# Changing a nanobody against an MmcQ/YjbR family protein

The target is an MmcQ/YjbR family DNA-binding protein from Bacteroidales.

Target sequence: MNIEEYRDYCVGLKGAEECFPFGGDTLVYKVLGKMFTYAGLEPRDGRFIANMKCDTEWSAELMERYSGITFGYHSDKKYWITVELESDVPDELIRRLISHSIDEVVKKMPKKAQRLYREM

Starting nanobody, numbered sequentially along the chain: EVQLVESGGGVVQPGGSLRLSCAASGSIGSILLSAWYRQAPGKQRELVALINNFGGIKSADSVKGRFTISRVNAKDTVYLQMNSLRPEDTALYYCYMVFLSDSDFIGYWGQGTLVTVSS

Predicted complex (target, then binder):
């Protein structure tokens, strides 16, 4: 998956809002005001990376299986993972992880907001 | 609560150099973006340089080639190396950092450090 395919998938997700809160080189996607994924628009060492929330048990398995999945920038690596977009990680898995990140974000919202999301 | 502590400001002659530093205390998460802004008397605050979590750097045209933003391995400290300083660089320099806390991002400003470029 390249950065344009990542952007196309994210913008098509239910309730997804694209924004550039830091001057245009950091791409951020929010659902109901909460960030669920973000990526740099400038490659780092020839690589594009994206960050997303992931279940702690699943993230541990993923990091063992894929070199393209590593610790997030949070000191407790259990909450966010870093995914290298053009790596050993299959495109289908990246799409599942992005959608999973939305579910992880929504489940922490107040029940009224969770219901609003479901009825969208 | 996060507090940003700037240092390294001072008085310098034209053509001189200064290095500003900004250290965060009371961190609530990882730093998503670090930046330096400046405000001269009677002017609006303007971006000088930023460095994001991906290593991307953006600088104002007026400082390109002269000022370099960087971070050290500690990740809670950002620097601004200012070379070939000019009188028009005289301003109050502010540190700005954005932290990721859970699924929110929260920005903090420092109090500012004064840079004066004069003979």
């Amino acid at each position: 998956m390249n950065i344009e395919e990542y952007r196309d998938y994210c913008v098509g997700l239910k309730g997804a809002e694209e924004c550039f809160p830091f001057g245009g080189d950091t791409l951020v996607y929010k659902v109901l005001g909460k960030m669920f994924t973000y990526a740099g628009l400038e490659p780092r060492d020839g690589r594009f990376i994206a960050n997303m929330k992931c279940d702690t048990e699943w993230s541990a398995e993923l990091m063992e299986r894929y070199s393209g999945i590593t610790f997030g920038y949070h000191s407790d690596k259990k909450y966010w993972i870093t995914v290298e977009l053009e790596s050993d990680v299959p495109d289908e898995l990246i799409r599942r992880l992005i959608s999973h990140s939305i579910d992880e974000v929504v489940k922490k919202m107040p029940k009224k907001a969770q219901r609003l999301y479901r009825e969208m | 609560e996060v507090q940003l502590v700037e240092s390294g400001g001072g008085v310098v002659q034209p053509g001189g150099s200064l290095r500003l530093s900004c250290a965060a205390s009371g961190s609530i998460g990882s730093i998503l973006l670090s930046a330096w802004y400046r405000q001269a008397p009677g002017k609006q605050r303007e971006l000088v340089a930023l460095i994001n979590n991906f290593g991307g750097i953006k600088s104002a045209d007026s400082v390109k080639g002269r000022f370099t933003i960087s971070r050290v391995n500690a990740k809670d400290t950002v620097y601004l190396q200012m070379n070939s300083l000019r009188p028009e660089d005289t301003a109050l320099y502010y540190c700005y950092m954005v932290f990721l806390s859970d699924s929110d991002f929260i920005g903090y400003w420092g109090q500012g450090t004064l840079v004066t470029v004069s003979s």

All structures and outcomes here were computed rather than measured, so every statement about binding is a prediction.

## Mutant 1

Arginine in place of Ser103, in the nanobody's CDR3, weakened the modelled interaction relative to the starting design, the first incumbent. The serine had rested against target Lys34 and hydrogen-bonded to target Lys53, while its backbone paired with that of target Met35. The mutant could not be placed reliably, perhaps because a long cation suits neither lysine.

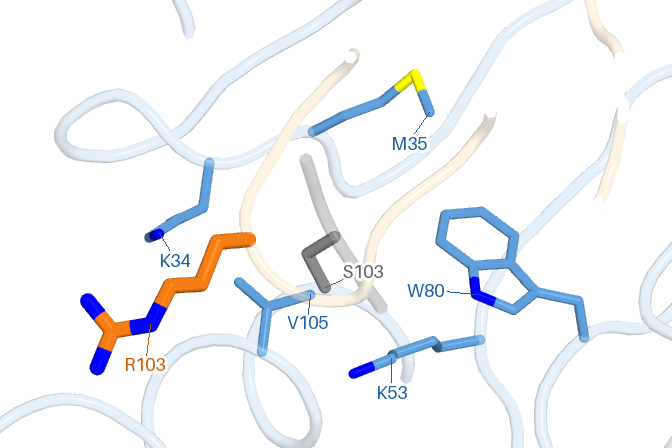
Arginine in place of Ser103, overlaid on the earlier pose, with the old side chain gray, the new one orange and target residues, including Lys34, Met35 and Lys53, blue. Here and below, any dashes link polar atoms that lie close in one sampled model; some don't hold up in repeat predictions, and the text doesn't count them.

## Mutant 2

With isoleucine in place of both Leu33 (CDR1) and Phe54 (CDR2), and tyrosine in place of Leu100 (CDR3), the modelled interaction got weaker. All had been nonpolar contacts: Leu33 with target Phe22, Phe54 with target Tyr38, Ala39, Gly40 and Ile49, and Leu100 with target Met35, Tyr73 and Trp80. No dependable pose emerged, and the changes cannot be judged separately.

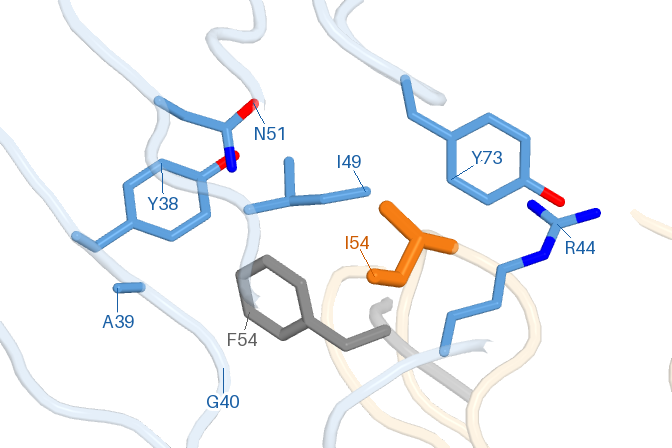
Isoleucine in place of Phe54, with target Tyr38, Ala39, Gly40 and Ile49.

## Mutant 3

Tyrosine in place of Phe54, asparagine in place of Ser103 and arginine in place of Asp104 together gave a weaker modelled interaction. Asp104, in CDR3, had formed a salt bridge with target Lys34, so arginine could have turned attraction into repulsion. That remains an inference, since the pose was uncertain and two other contact residues had changed.

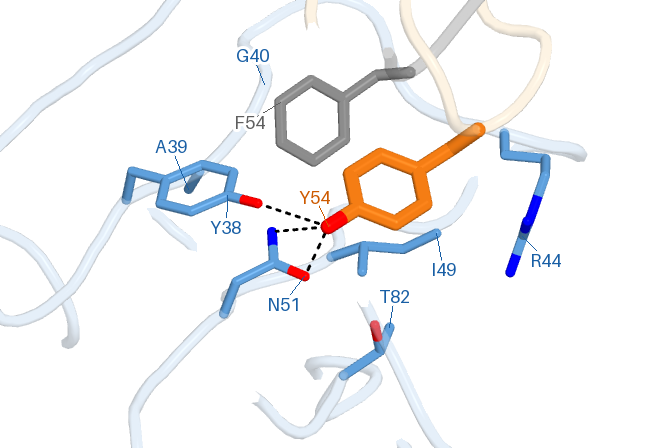
Tyrosine in place of Phe54, near target Tyr38, Gly40 and Ile49.

## Mutant 4

Glutamine in place of Leu33 made the modelled interaction much stronger, and this mutant became the incumbent. Like the leucine, the glutamine lay against target Phe22. Elsewhere, the nanobody's Leu100 lost touch with target Met35, and its Asp104 kept the salt bridge to target Lys34 but no longer nestled against it. An amide may suit the edge of an aromatic patch, but these contacts do not explain the gain.

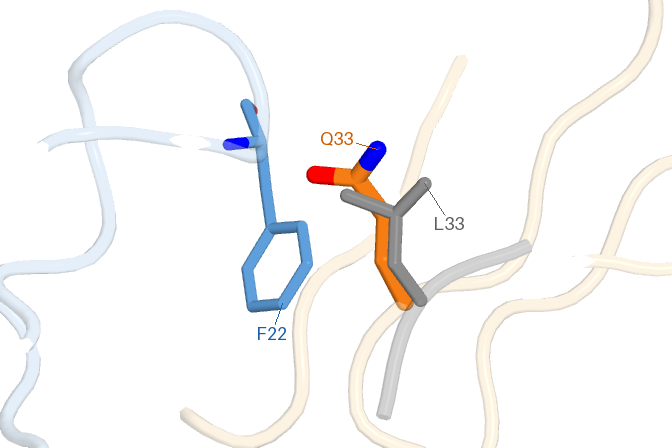
Glutamine in place of Leu33, beside target Phe22.

## Mutant 5

The next mutant carried aspartate in place of Ser103, and its modelled interaction was weaker than the incumbent's. Aspartate made a salt bridge to target Lys53 and a hydrogen bond to target Trp80, but gave up the backbone pairing with target Met35. The nanobody shifted, and its Phe54 left target Tyr38, Ala39 and Gly40. Those losses probably outweighed the new charge pair.

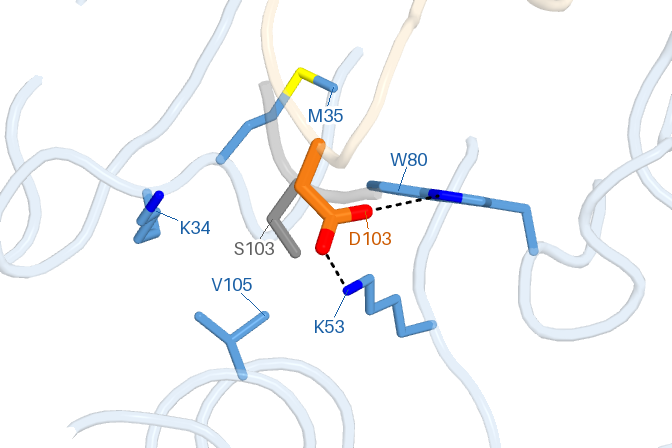
Aspartate in place of Ser103, with target Met35, Lys53 and Trp80.

## Mutant 6

Aspartate in place of Ile31 (CDR1) and glutamate in place of Gly55 (CDR2) greatly weakened the modelled interaction. The backbone hydrogen bond from position 31 moved from target Tyr73 to His74. Gly55 had bonded through its backbone to target Arg44, which the glutamate only grazed despite its complementary charge. Glycine may permit a loop shape that glutamate resists, though either change could have been responsible.

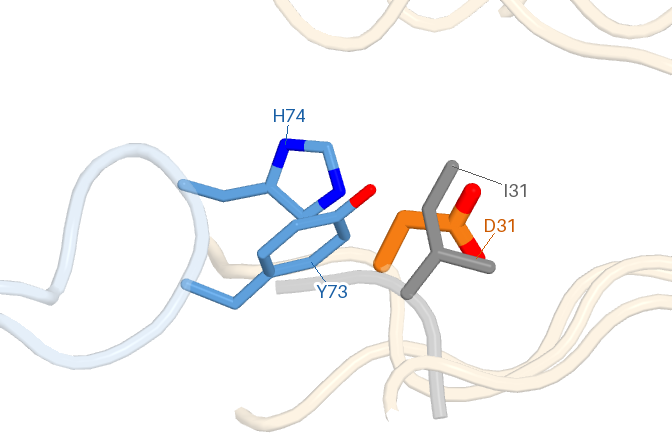
Aspartate in place of Ile31, near target Tyr73 and His74.

## Mutant 7

This mutant had phenylalanine in place of Asn53 and valine in place of Gly56, both in CDR2, plus arginine in place of Ser101 in CDR3. The modelled interaction became much weaker. Phe53 exchanged a hydrogen bond to target Tyr38 for contact with target Tyr38, Asn51 and Tyr73, and Val56 reached target Glu42. Position 101 had no lasting partner before or after, but neighbouring Asp102 lost its bonds to target Lys53 and Trp80, which may have been the costly part.

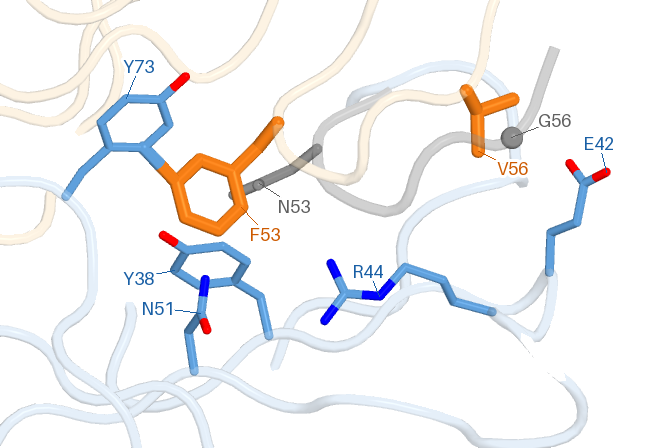
Phenylalanine in place of Asn53 and valine in place of Gly56, with target Tyr38, Glu42, Asn51 and Tyr73.

## Mutant 8

A much weaker modelled interaction followed from tryptophan in place of Asn52 and valine in place of Phe54. Asn52, in CDR2, had only brushed target Asp25 and Thr26, while Phe54 had covered the patch around target Gly40. With no trustworthy pose, crowding by tryptophan and poor coverage by valine both remain possible explanations.

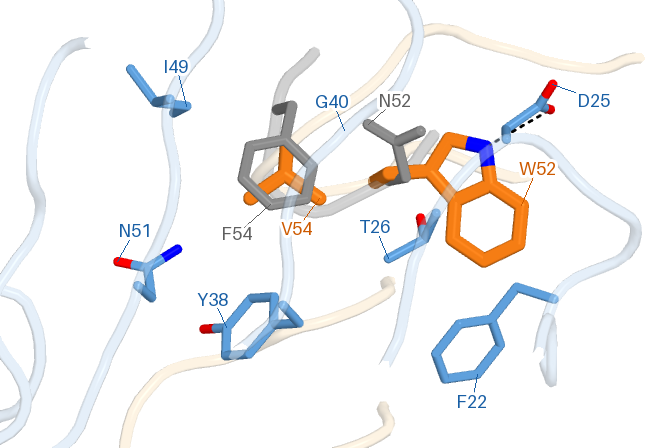
Tryptophan in place of Asn52 and valine in place of Phe54, with target Asp25, Thr26, Tyr38 and Ile49.

## Mutant 9

Glutamate in place of Ile31, tryptophan in place of Leu32 and leucine in place of Phe105 left the modelled interaction far weaker. In CDR1, Ile31 had made a backbone bond to target Tyr73, and Leu32 had sat against target Phe22 and Tyr38. Phe105, in CDR3, had touched target Pro21, Phe22, Lys30 and Met35. Reshaping both sides of target Phe22 may have spoiled the fit, but the pose was too uncertain to tell.

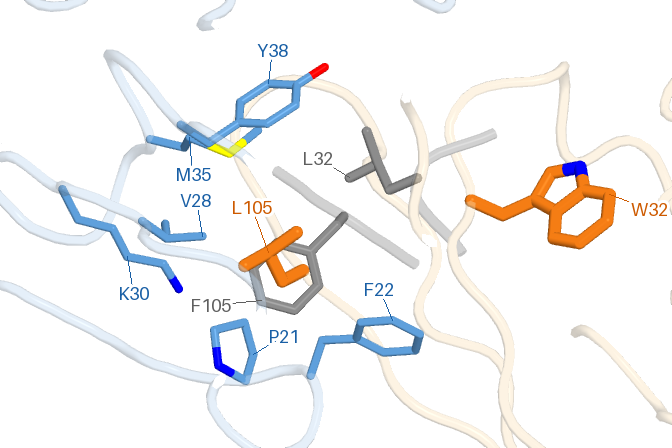
Tryptophan in place of Leu32 and leucine in place of Phe105, around target Phe22, Lys30, Met35 and Tyr38.

## Mutant 10

With proline in place of Val98 and leucine in place of Asp102, both in CDR3, the modelled interaction weakened sharply. Val98 had touched target Phe22, and Asp102 had made salt bridges to target Lys53 and Lys108. Leucine cannot pair with those charges, and proline restricts the backbone. Either might explain why no reliable complex was found.

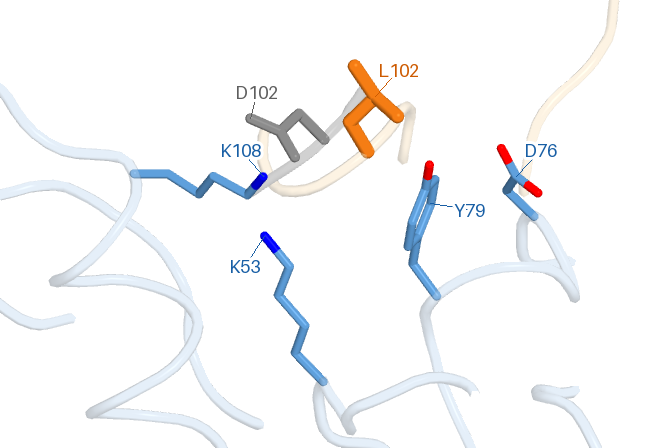
Leucine in place of Asp102, near target Lys53 and Lys108.

## Mutant 11

Lysine in place of Gly56 and asparagine in place of Asp104 also produced a far weaker modelled interaction. Gly56 had been at the fringe of target Arg44, where lysine could bring repulsion. Asparagine kept the size of Asp104 but removed the charge that paired with target Lys34. The pose was unresolved, leaving both explanations tentative.

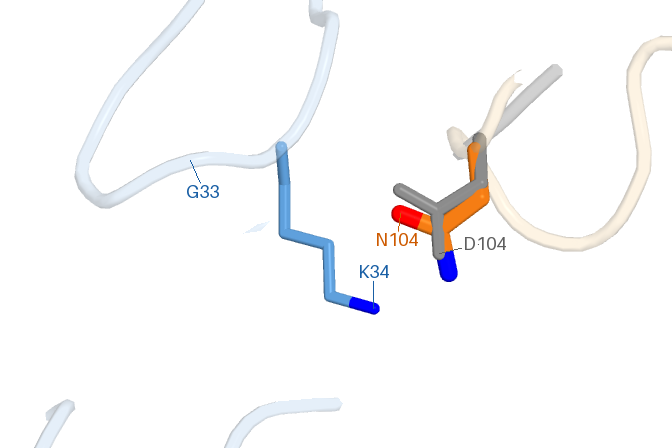
Asparagine in place of Asp104, beside target Gly33 and Lys34.

## Mutant 12

The modelled interaction got weaker with valine in place of Ser103. Valine kept the backbone pairing with target Met35 and touched target Lys34 and Val105, but could not hydrogen-bond to target Lys53. The nanobody shifted, parting its Leu100 and Asp102 from target Trp80 and its Gln33 from target Phe22. Position 103 seemed to need both the backbone pairing and a polar partner for the lysine.

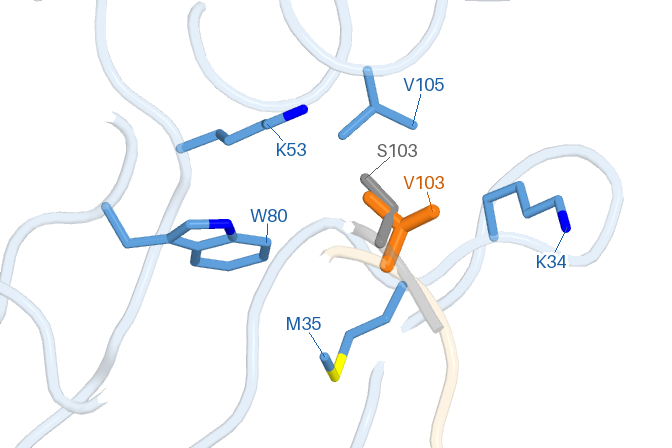
Valine in place of Ser103, with target Lys34, Met35, Lys53 and Val105.

## Mutant 13

Leucine in place of Gln33, combined with arginine in place of Ser101, weakened the modelled interaction greatly. Leucine still touched target Phe22, and arginine, like serine, found no stable partner, so the contacts say little. Undoing the change from mutant 4 could account for the result, leaving the arginine's share unknown.

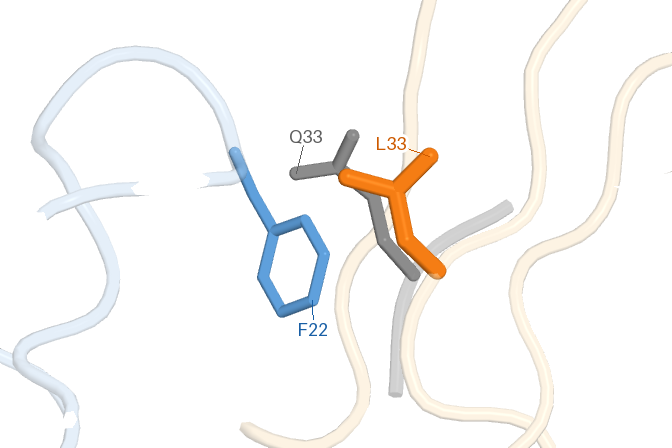
Leucine in place of Gln33, beside target Phe22.

## Mutant 14

Leucine in place of Ile31 was the only change here, and the modelled interaction became much weaker. The backbone bond to target Tyr73 vanished, and the leucine made no persistent contact, although the nanobody's Ser30 gained a hold on target His74. Isoleucine branches closer to the backbone and may have helped set the shape of CDR1.

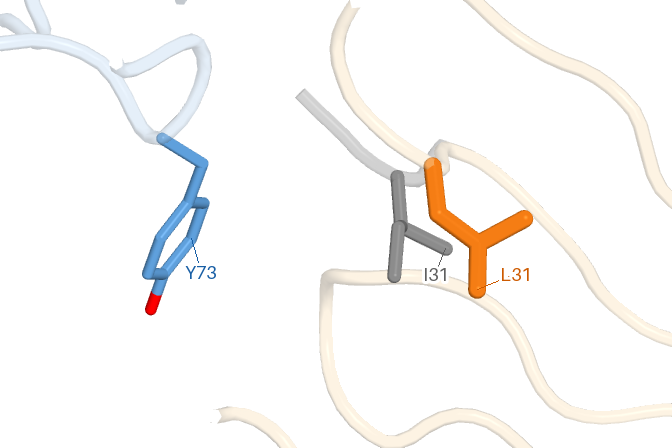
Leucine in place of Ile31, near target Tyr73.

## Mutant 15

Arginine in place of Ser30 (CDR1), methionine in place of Lys58 (CDR2) and glycine in place of Asp104 gave a much weaker modelled interaction. Ser30 had skimmed target Tyr73 and His74, and Lys58 had hydrogen-bonded to the backbone of target Gly23. Losing that bond and the Asp104 salt bridge to target Lys34 plausibly mattered, but no credible pose was available to confirm it.

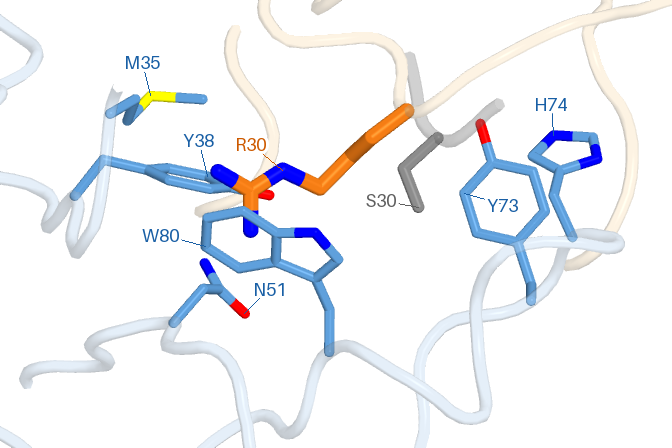
Arginine in place of Ser30, overlaid on the earlier pose near target Tyr73 and His74.

## Mutant 16

Phenylalanine in place of Asn53 and tryptophan in place of Phe54 strengthened the modelled interaction, and both were carried into a new incumbent. Phe53 gave up asparagine's hydrogen bond to target Tyr38 and took over the patch of target Tyr38, Ala39, Gly40 and Ile49. Trp54 spread across target Asp25, Thr26, Gly40, Glu42 and Ile49. The wider aromatic coverage apparently outweighed the loss of contact between the nanobody's Gln33 and target Phe22. Phe53 had also appeared in mutant 7, so its value could not be read from that combination alone.

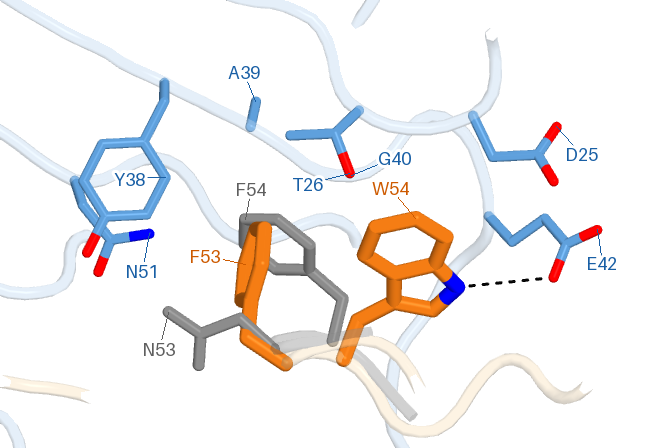
Phenylalanine in place of Asn53 and tryptophan in place of Phe54, with target Asp25, Thr26, Tyr38, Gly40 and Glu42.

## Mutant 17

With tyrosine in place of Phe53 and phenylalanine in place of Asp104, the modelled interaction was far weaker. Tyrosine added a hydroxyl to the ring lying on target Tyr38 and Ile49, while phenylalanine removed the charge facing target Lys34. The complex could not be modelled with confidence, and neither change was tested alone.

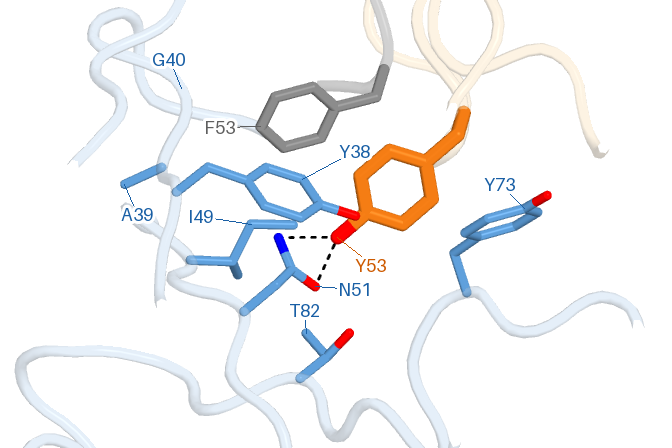
Tyrosine in place of Phe53, near target Tyr38, Ala39, Gly40 and Ile49.

## Mutant 18

This mutant combined phenylalanine in place of Trp54, aspartate in place of Ser103 and glutamate in place of Phe105. The modelled interaction grew stronger, making it the incumbent. Phe54 returned to the patch around target Gly40 and made a backbone bond to target Arg44, while Phe53 lost touch with target Ala39.

Asp103 formed a salt bridge to target Lys53 and, unlike in mutant 5, kept the backbone pairing with target Met35. Glu105 left target Pro21 and Phe22 but made a salt bridge to target Lys30, and the nanobody's Gln33 and Leu50 closed onto target Phe22. Better charge matching is a plausible explanation, though no single change can take the credit.

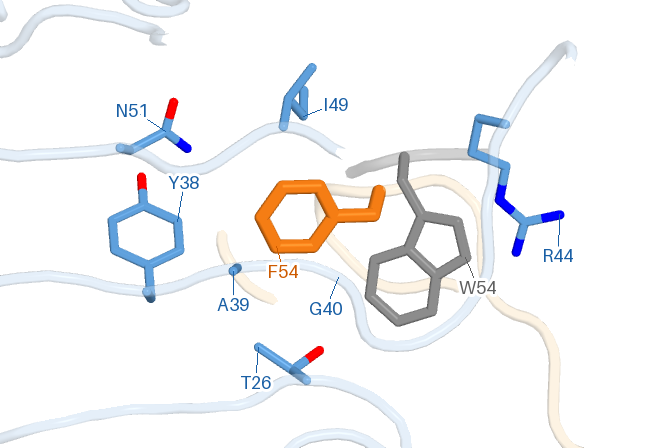
Phenylalanine in place of Trp54, with target Thr26, Tyr38, Gly40, Arg44 and Ile49.

## Mutant 19

Tyrosine in place of Lys58 and glycine in place of Val98 made the modelled interaction much weaker. Lys58 had lain against target Gly23 and Val98 against target Phe22, so both changes affected the grip on the same loop. Added bulk or a new gap could have been at fault, but the pose was too doubtful to decide.

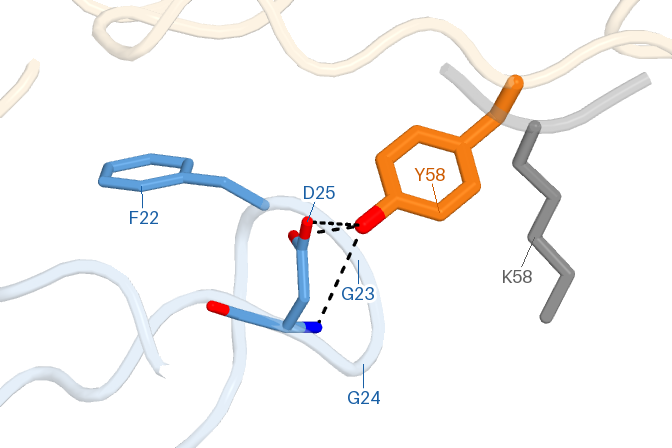
Tyrosine in place of Lys58, near target Phe22, Gly23 and Asp25.

## The best design

Mutant 18 was best overall, with a confidently predicted interface and a much stronger modelled interaction than the start. It carried glutamine in place of Leu33, phenylalanine in place of Asn53, aspartate in place of Ser103 and glutamate in place of Phe105.

Final sequence: EVQLVESGGGVVQPGGSLRLSCAASGSIGSILQSAWYRQAPGKQRELVALINFFGGIKSADSVKGRFTISRVNAKDTVYLQMNSLRPEDTALYYCYMVFLSDDDEIGYWGQGTLVTVSS

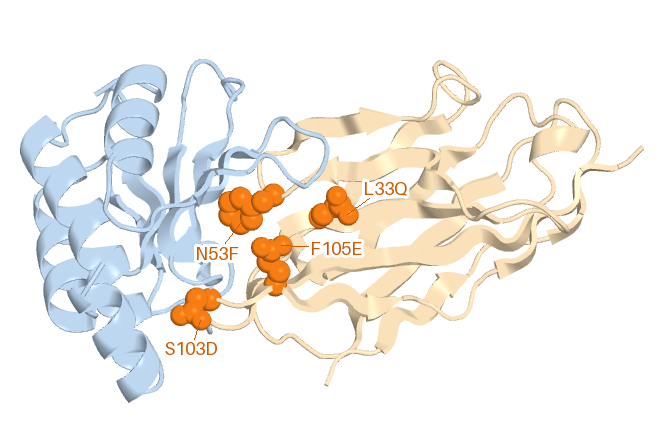
The final complex, with the target pale blue, the nanobody pale orange and side chains that differ from the start as orange spheres.

## What this target wants

The predictions favored an acidic CDR3 facing the target's lysines: Asp102 with Lys53 and Lys108, Asp103 with Lys53, Asp104 with Lys34, and Glu105 with Lys30. Aspartate at 103 appeared in a stronger design only alongside other changes, with its backbone still paired to target Met35.

They also favored aromatic rings at nanobody positions 53 and 54, over the target surface around Tyr38, Gly40 and Ile49. Target Phe22 was best surrounded by the nanobody's Leu32, Leu50, Val98 and Gln33, the last being the only change that strengthened the modelled interaction alone. The nanobody's Leu100 supplied a nonpolar contact with target Met35, Tyr38 and Trp80.

The clearest things to avoid were leucine at nanobody position 31 and arginine or valine at 103. Every mutant that removed the acid at 102 or 104, or replaced Gly55, Gly56 or Lys58, was also predicted to bind more weakly, although those changes always came with others.